Designing a nanobody against a helix-turn-helix protein

The target is a bacterial helix-turn-helix type 11 domain-containing protein.

Target sequence: MELESSEKSSEKIQSLMRRNPLATIQEMATDLGVSTRAIEKQIAKLKEAGQITRIGPDKGGHWKVMASPKKI

Starting nanobody, numbered sequentially along the chain: QVQLQESGGGLVQPGGSLRLSCAASGRSSSIYRDGWFRQAPGKGREFVASIGSITGITDYTDSVKGRFTISRDNAKNTMYLQMNNLKPEDTATYYCARYTSGALPFDPSEYHHWGQGTQVTVSS

Predicted complex (target, then binder):
Amino acid sequence: MELESSEKSSEKIQSLMRRNPLATIQEMATDLGVSTRAIEKQIAKLKEAGQITRIGPDKGGHWKVMASPKKI
Amino acid sequence: QVQLQESGGGLVQPGGSLRLSCAASGRSSSIYRDGWFRQAPGKGREFVASIGSITGITDYTDSVKGRFTISRDNAKNTMYLQMNNLKPEDTATYYCARYTSGALPFDPSEYHHWGQGTQVTVSS
């Protein structure tokens, strides 16, 4: 079971994005001590849930953390 | 590029405490992960703890959880390892290292910047 661990990882990624909107996937992986694949999977989940979005062009854009809706 | 300097090792009785310091100098990216490793005679370097430069997220090897605390003072560019309730099996040379990128931050082969080491001896 990794539900609690996945939620904590999701919060940590969003916190990093708020502090460093220009962070790359490699930089997030380095800071959090996990693989880039793990970061990519969590980002995909966060985007699908509407909790983050990518702003601007592929090169030179940044992360935006959306206001969190309450979970059901 | 970055140079790392450990200090704070010494001789201590079982149950005692030490605080190790790792001062960094030189140019480095703002996002990195620093770690402590240790090496007993005749053994390889073993992961002890690591900390992220932005989030401060820590990881520890199981044998030190609850006894050791890694921390970082970004203003001083210094990482610390507070070691409490020391045991004879904690005796080793302790190294600090900077994670330069790779797959696994607990694998010493992924670290390319190392300090010279500081000796910790726990003996009655």

All structures and binding outcomes here are computed predictions, not experimental measurements.

Mutant 1. The nanobody receives Tyr32 to Phe in CDR1, with Ser53 to Asn and Thr55 to Leu in CDR2. The starting design has no reliable placement on the target, so the old residues' contacts are unknown. The modelled interface improves, and all three edits are carried forward. Leu55 lies against target Lys12, Ser15, Leu16 and Arg19, both CDR2 residues form backbone hydrogen bonds to target Asp31, and Phe32 grazes target Thr30. Leucine plausibly suits the nonpolar parts of this helical surface, though no edit is tested alone.

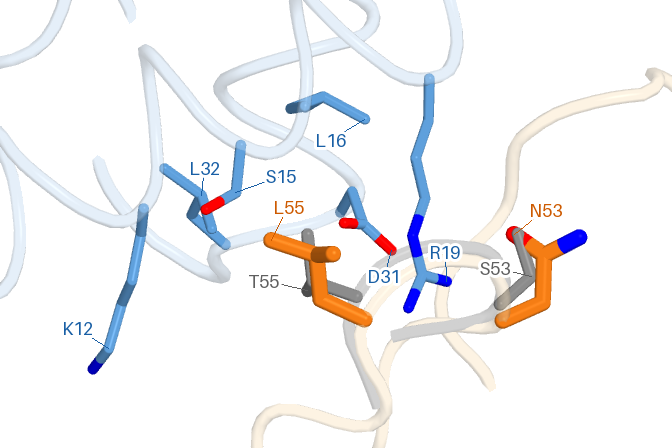
Thr55 to Leu and Ser53 to Asn near target Leu16, Arg19 and Asp31, with old side chains gray, new ones orange and target residues blue. Here and below, any dashes link polar atoms that lie close in one sampled model; the text counts only contacts that most of the models share.

Mutant 2. The edits are Arg33 to Trp in CDR1 and Pro105 to Leu in CDR3. Arg33 hydrogen-bonds to the backbone of target Thr30, Asp31 and Leu32, and both old residues rest against target Gly33. The modelled interface deteriorates sharply, leaving no dependable binding geometry. Tryptophan cannot reproduce arginine's spread of hydrogen-bond donors, a likely cost, although losing the rigid proline may also matter.

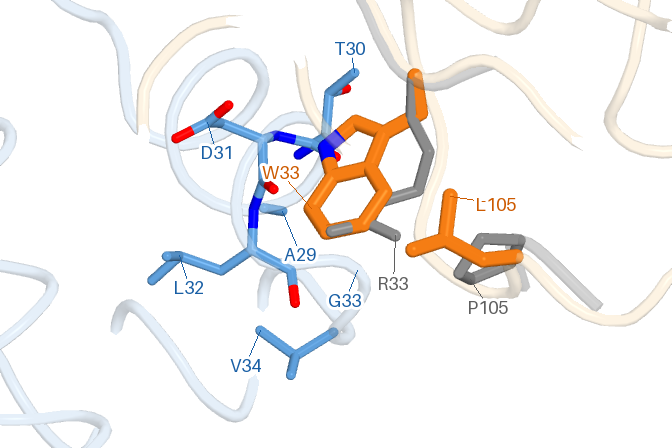
Arg33 to Trp and Pro105 to Leu, overlaid on the earlier pose beside target Thr30 through Gly33.

Mutant 3. Arg33 to Gln changes the residue that bonds to the target backbone, while Leu55 to Asp changes the one beside target Leu16 and its helical neighbors. A large deterioration of the modelled interface follows, and the nanobody cannot be placed with confidence. Glutamine may be too short to replace arginine, and aspartate would put a charge against a partly nonpolar surface.

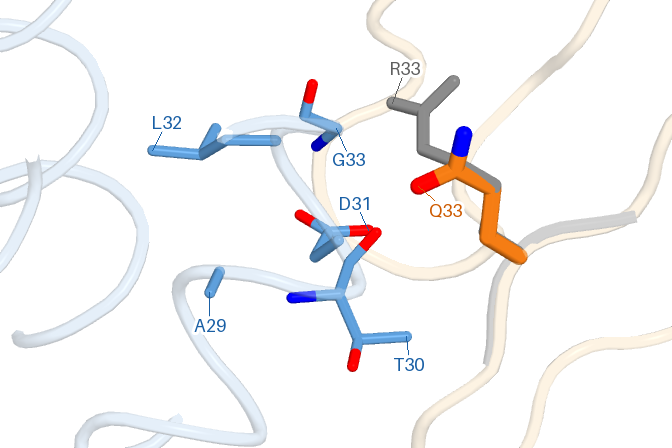
Arg33 to Gln, overlaid on the earlier pose beside target Thr30, Asp31 and Leu32.

Mutant 4. Ile31 to Asn in CDR1 accompanies Leu55 to Gly. Ile31 lies against target Glu27 and Asp31, and Leu55 covers the helix face from target Lys12 to Arg19. The modelled interface deteriorates greatly. No trustworthy contacts emerge, but both edits remove hydrophobic surface, which suggests a loss of packing.

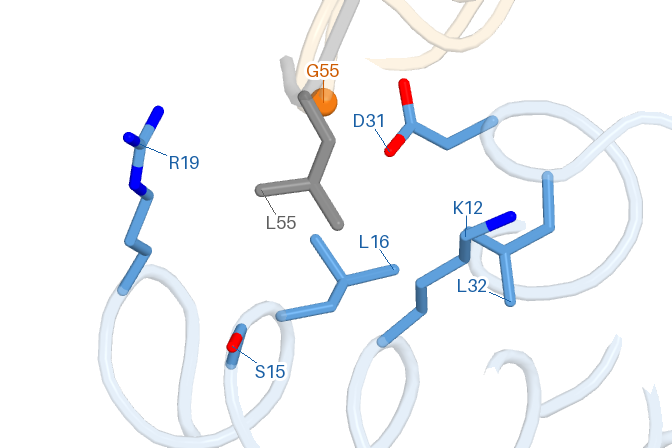
Leu55 to Gly, superimposed on the earlier pose near target Lys12, Ser15, Leu16 and Arg19.

Mutant 5. This mutant combines Gly52 to Asp and Ile57 to Arg in CDR2 with Pro105 to Ala. Gly52 brushes target Asp31, Ile57 meets target Lys12, and Pro105 sits against target Gly33. Together the edits make the modelled interface deteriorate severely, with no convincing arrangement of the chains. Charge repulsion is a possible cause, since aspartate would approach aspartate and arginine would approach lysine.

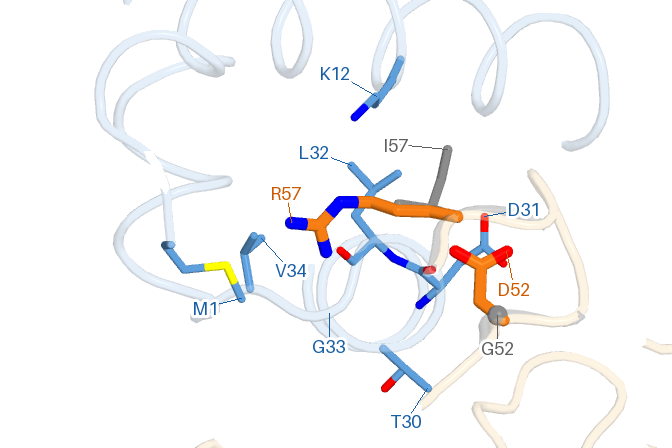
Ile57 to Arg and Gly52 to Asp, overlaid on the earlier pose near target Lys12 and Asp31.

Mutant 6. Ile31 to Asn is now paired with Ser101 to Leu in CDR3. The isoleucine contacts target Glu27 and Asp31, and the serine contacts target Gln26. The modelled interface deteriorates markedly, and the nanobody's position becomes uncertain. Asparagine may pack less well than isoleucine, or leucine may crowd a site that accommodates a small polar residue.

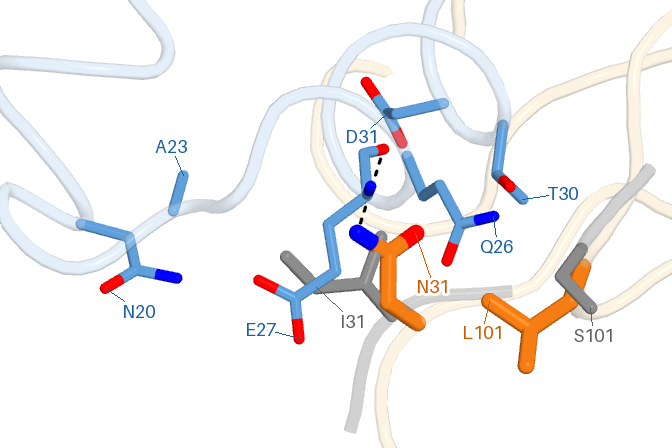
Ile31 to Asn and Ser101 to Leu near target Gln26, Glu27 and Asp31.

Mutant 7. The edits are Leu55 to Phe and, in CDR3, Gly102 to Ser. Leu55 contacts target Lys12, Ser15, Leu16 and Arg19, whereas Gly102 only skims target Gln26. The modelled interface deteriorates. The nanobody shifts, bringing Phe55 against target Leu16, Arg19, Asn20, Ala23, Glu27 and Asp31, while Ser102 finds no lasting partner. Binder Ile57 gains contacts, but binder Ile31 leaves target Asp31, and Arg33 loses its bonds to target Thr30 and Leu32. Accommodating the ring may come at the expense of CDR1.

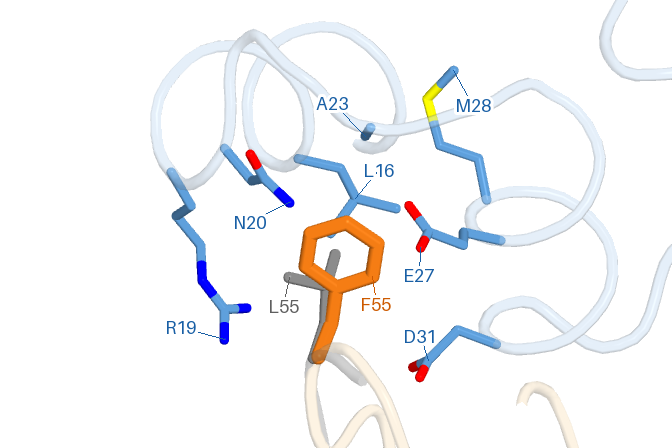
Leu55 to Phe near target Leu16, Arg19 and Asn20, with the old binder laid onto the new pose.

Mutant 8. Ser30 to Phe in CDR1 and Gly52 to Asn alter residues that lightly touch target Glu27 and Asp31, respectively. The result is a steep deterioration of the modelled interface, without a credible docking position. Both replacements add bulk, and glycine may be needed for space or loop shape despite its slight contact.

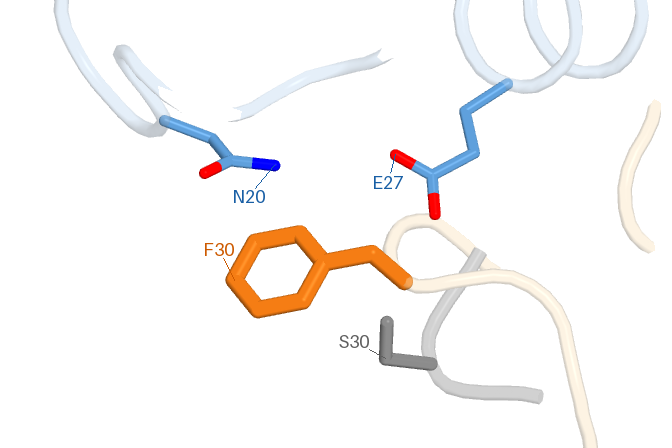
Ser30 to Phe beside target Asn20 and Glu27.

Mutant 9. Leu55 to Tyr comes with Pro105 to Glu. The leucine sits on the helix around target Leu16, and the proline on target Gly33. Here the modelled interface deteriorates heavily, and new contacts cannot be assigned. Tyrosine may be too large for the leucine site, while glutamate replaces a compact ring with a flexible, charged chain.

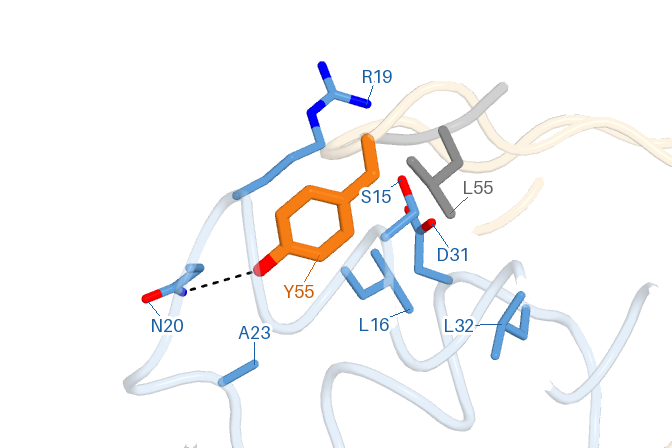
Leu55 to Tyr near target Ser15, Leu16, Arg19 and Asp31.

Mutant 10. CDR2 receives Ile54 to His and Ile57 to Asp. Ile54 presses against target Leu16 and Asp31 and makes backbone hydrogen bonds to target Arg19 and Asp31, while Ile57 contacts target Lys12. The modelled interface deteriorates sharply, with no reliable placement. Aspartate could in principle pair with that lysine, but the lost hydrophobic packing probably matters more.

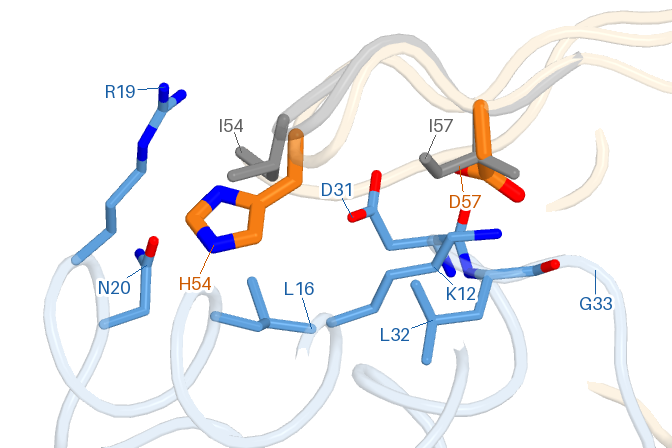
Ile54 to His and Ile57 to Asp, overlaid on the earlier pose near target Lys12, Leu16 and Arg19.

Mutant 11. Leu55 to Ile and, in CDR3, Ala103 to Gly are made in the best design so far, still mutant 1. Leu55 contacts target Lys12, Ser15, Leu16 and Arg19, and Ala103 grazes target Ser35. The modelled interface improves greatly, and both edits are kept. Ile55 nestles against target Ser15, Leu16 and Leu32 and retains the backbone bond to target Asp31, while Gly103 has no persistent contact. Binder Ile31 also gains target Asn20 and Ala23, and Ile54 gains packing against target Arg19. Branching closer to the backbone may let Ile55 seat its neighbors better, though the glycine's flexibility could contribute.

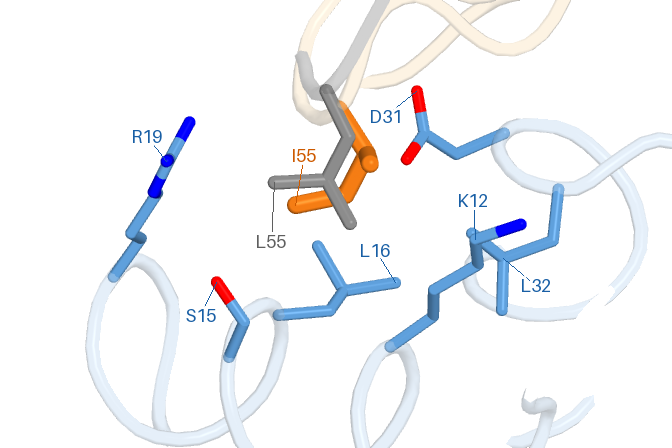
Leu55 to Ile among target Ser15, Leu16, Asp31 and Leu32.

Mutant 12. The edits are Ile31 to Trp and Gly102 to Tyr. In the best design so far, Ile31 fits against target Asn20, Ala23, Glu27 and Asp31, and Gly102 makes a backbone hydrogen bond to target Thr30. The modelled interface deteriorates severely, and no clear binding mode remains. Either aromatic ring could overfill a site where the chains already approach closely.

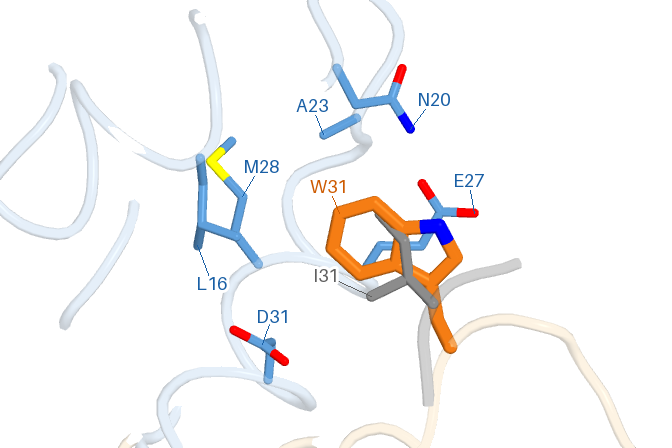
Ile31 to Trp beside target Asn20, Ala23, Glu27 and Asp31.

Mutant 13. Phe32 to Glu joins Asp59 to Leu in CDR2 and Phe106 to Leu in CDR3. Phe32 brushes target Thr30 and Asp31, and the other two have no consistent target contact. There is a large deterioration of the modelled interface, which leaves the placement unresolved. The contacts do not explain it well, although these residues might support the nanobody's own loops.

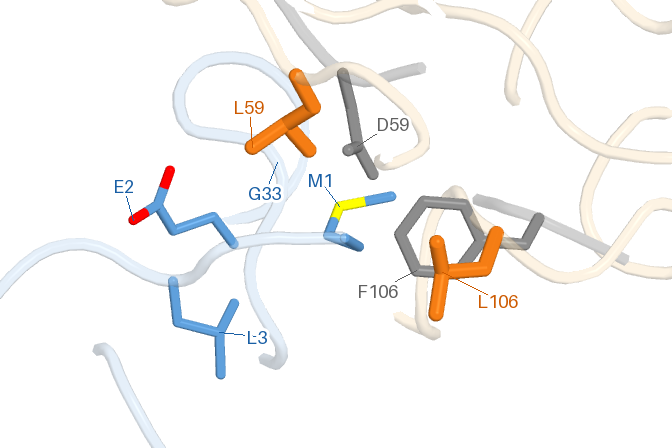
Asp59 to Leu and Phe106 to Leu, shown with target Met1, Glu2, Leu3 and Gly33.

Mutant 14. This mutant carries Phe32 to Tyr, Ile55 to Thr and, in CDR3, Thr100 to Asp. Phe32 skims target Thr30 and Asp31, Ile55 contacts target Ser15, Leu16 and Leu32, and Thr100 forms backbone hydrogen bonds to target Gln26 and Thr30. The modelled interface deteriorates greatly. Tyr32 keeps the light contacts and Thr55 adds a hydrogen bond to target Asp31, but Asp100 loses the backbone bonds. Binder Arg33 also loses its bond to target Thr30, and Ile54 its packing against target Leu16. The added polar contact apparently cannot repay these losses.

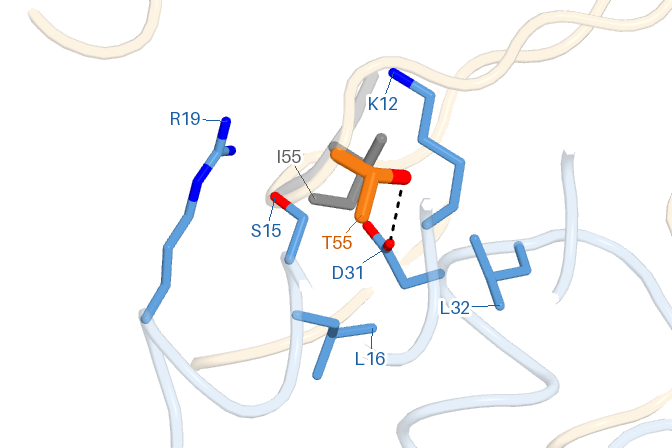
Ile55 to Thr near target Leu16, Asp31 and Leu32.

Mutant 15. Phe32 to Tyr is combined with Pro108 to Ala in CDR3. Phe32 lightly touches target Thr30 and Asp31, and Pro108 has no regular partner on the target. With this pair the modelled interface improves, and both edits are carried forward. Contacts at both positions stay the same, so they do not explain the gain. The result does suggest that tyrosine was not the main problem in mutant 14.

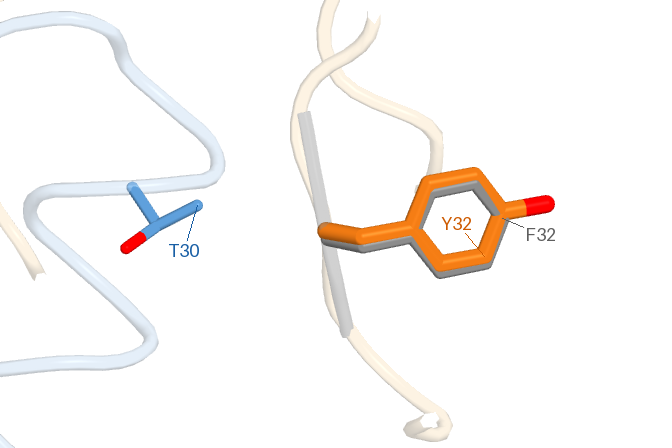
Phe32 to Tyr beside target Thr30.

Mutant 16. Gly52 to Asp and Gly103 to Ala replace glycines that, in the best design so far, just reach target Asp31 and Val34, respectively. The modelled interface deteriorates markedly, with no dependable geometry. Mutant 1 docks with Ala103, so suspicion falls mainly on Asp52, which would bring bulk and negative charge toward target Asp31.

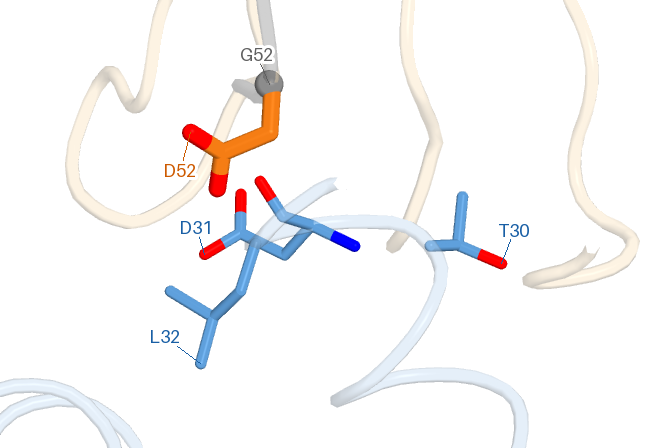
Gly52 to Asp, superimposed on the earlier pose near target Thr30, Asp31 and Leu32.

Mutant 17. The edits are Ile54 to Glu and Pro105 to His. Ile54 lies against target Leu16, Arg19 and Asp31, and Pro105 against target Gly33. A severe deterioration of the modelled interface follows, and no position is predicted with confidence. Glutamate might attract target Arg19, but it would also face a leucine and another carboxylate. Histidine may fit the proline site poorly as well.

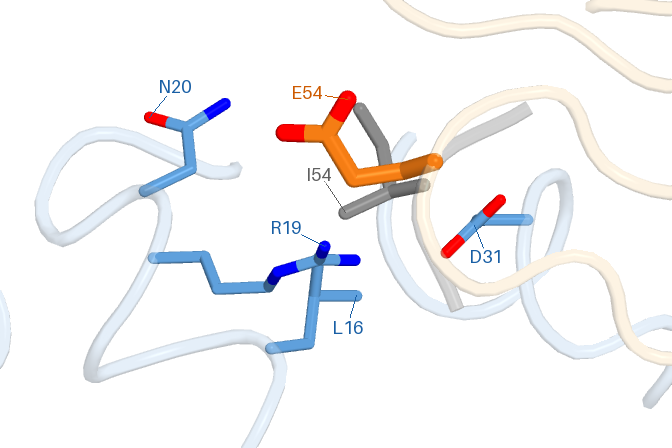
Ile54 to Glu near target Leu16, Arg19 and Asp31.

Mutant 18. Ile55 to Thr is joined by Tyr99 to Asp and Thr100 to Asp in CDR3. Ile55 contacts target Ser15, Leu16 and Leu32, Tyr99 rests on target Thr30, and Thr100 bonds through its backbone to target Gln26 and Thr30. The modelled interface deteriorates steeply. Unlike mutant 14, which shares two edits, this one cannot be reliably docked, perhaps because it also loses tyrosine packing and adds more negative charge near an acidic helix.

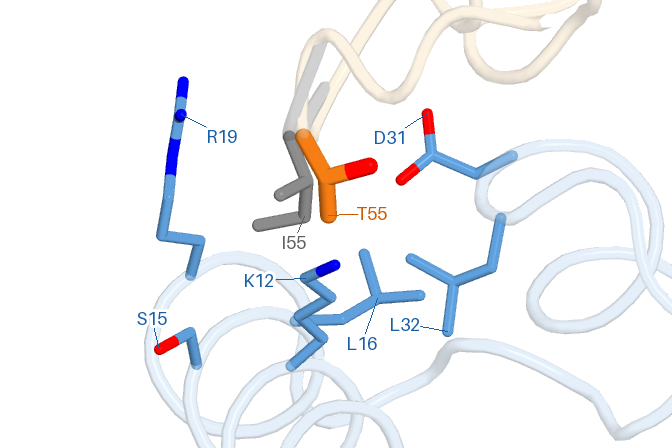
Ile55 to Thr, overlaid on the earlier pose near target Ser15, Leu16 and Leu32.

Mutant 19. Gly52 to Leu is paired with Asp59 to Ser. Gly52 grazes target Asp31, while Asp59 makes no sustained target contact. The modelled interface deteriorates greatly, leaving the binding mode uncertain. Charged, polar and nonpolar replacements of Gly52 have now all fared poorly, which points to limited space or a backbone requirement, although each comes with other edits.

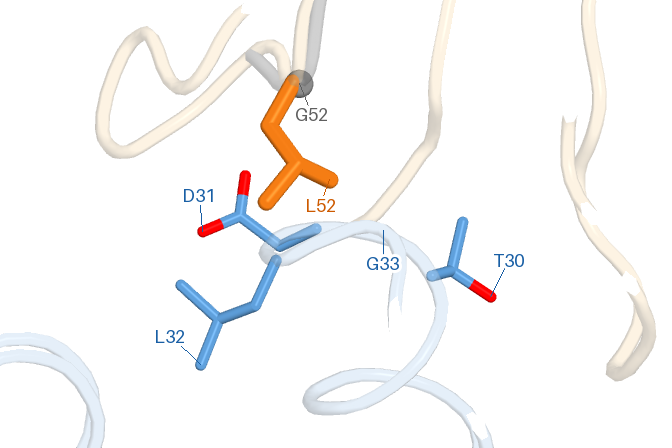
Gly52 to Leu, overlaid on the earlier pose beside target Thr30 through Gly33.

The best design overall is mutant 15: QVQLQESGGGLVQPGGSLRLSCAASGRSSSIYRDGWFRQAPGKGREFVASIGNIIGITDYTDSVKGRFTISRDNAKNTMYLQMNNLKPEDTATYYCARYTSGGLPFDASEYHHWGQGTQVTVSS

It differs from the start by Ser53 to Asn, Thr55 to Ile, Ala103 to Gly and Pro108 to Ala, with position 32 restored to tyrosine. Its modelled interface is greatly improved over the start and is predicted with moderate confidence.

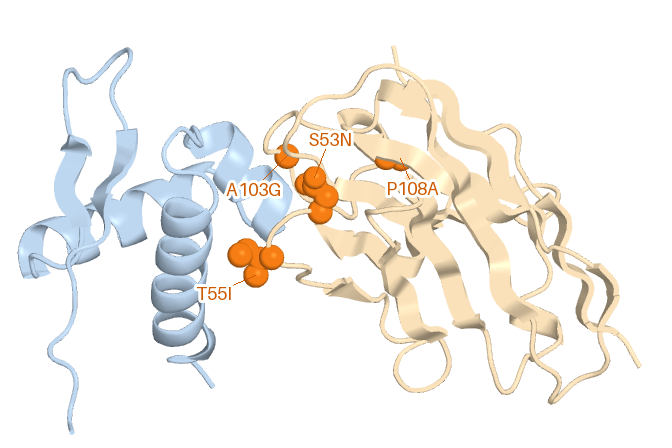
The final complex, with the target pale blue, the binder pale orange and side chains that differ from the start as orange spheres.

For this target, the predictions favor aliphatic packing around a set of backbone hydrogen bonds. In CDR2, Asn53, Ile54 and Ile55 all make backbone bonds to target Asp31. The two isoleucines cover target Leu16 and its neighbors, and Ile57 meets target Lys12. Position 55 does best with a medium-sized, branched hydrophobic side chain. In CDR1, the favored residues are Ile31, against target Asn20, Ala23, Glu27 and Asp31, and Arg33, whose long side chain reaches the target backbone at the end of a helix. In CDR3, Tyr99, Thr100 and Gly102 gather around target Thr30, while the nonpolar Leu104 and Pro105 cover the target loop from Gly33 to Ser35.

The predictions also favor keeping binder Gly52, Gly102 and Pro105. They disfavor aromatic rings at binder positions 31 and 55, polar or charged replacements for the interface isoleucines, loss of Arg33, and new acidic residues facing the target stretch from Gln26 to Asp31. Because every mutant combines edits, these preferences for individual positions remain inferences.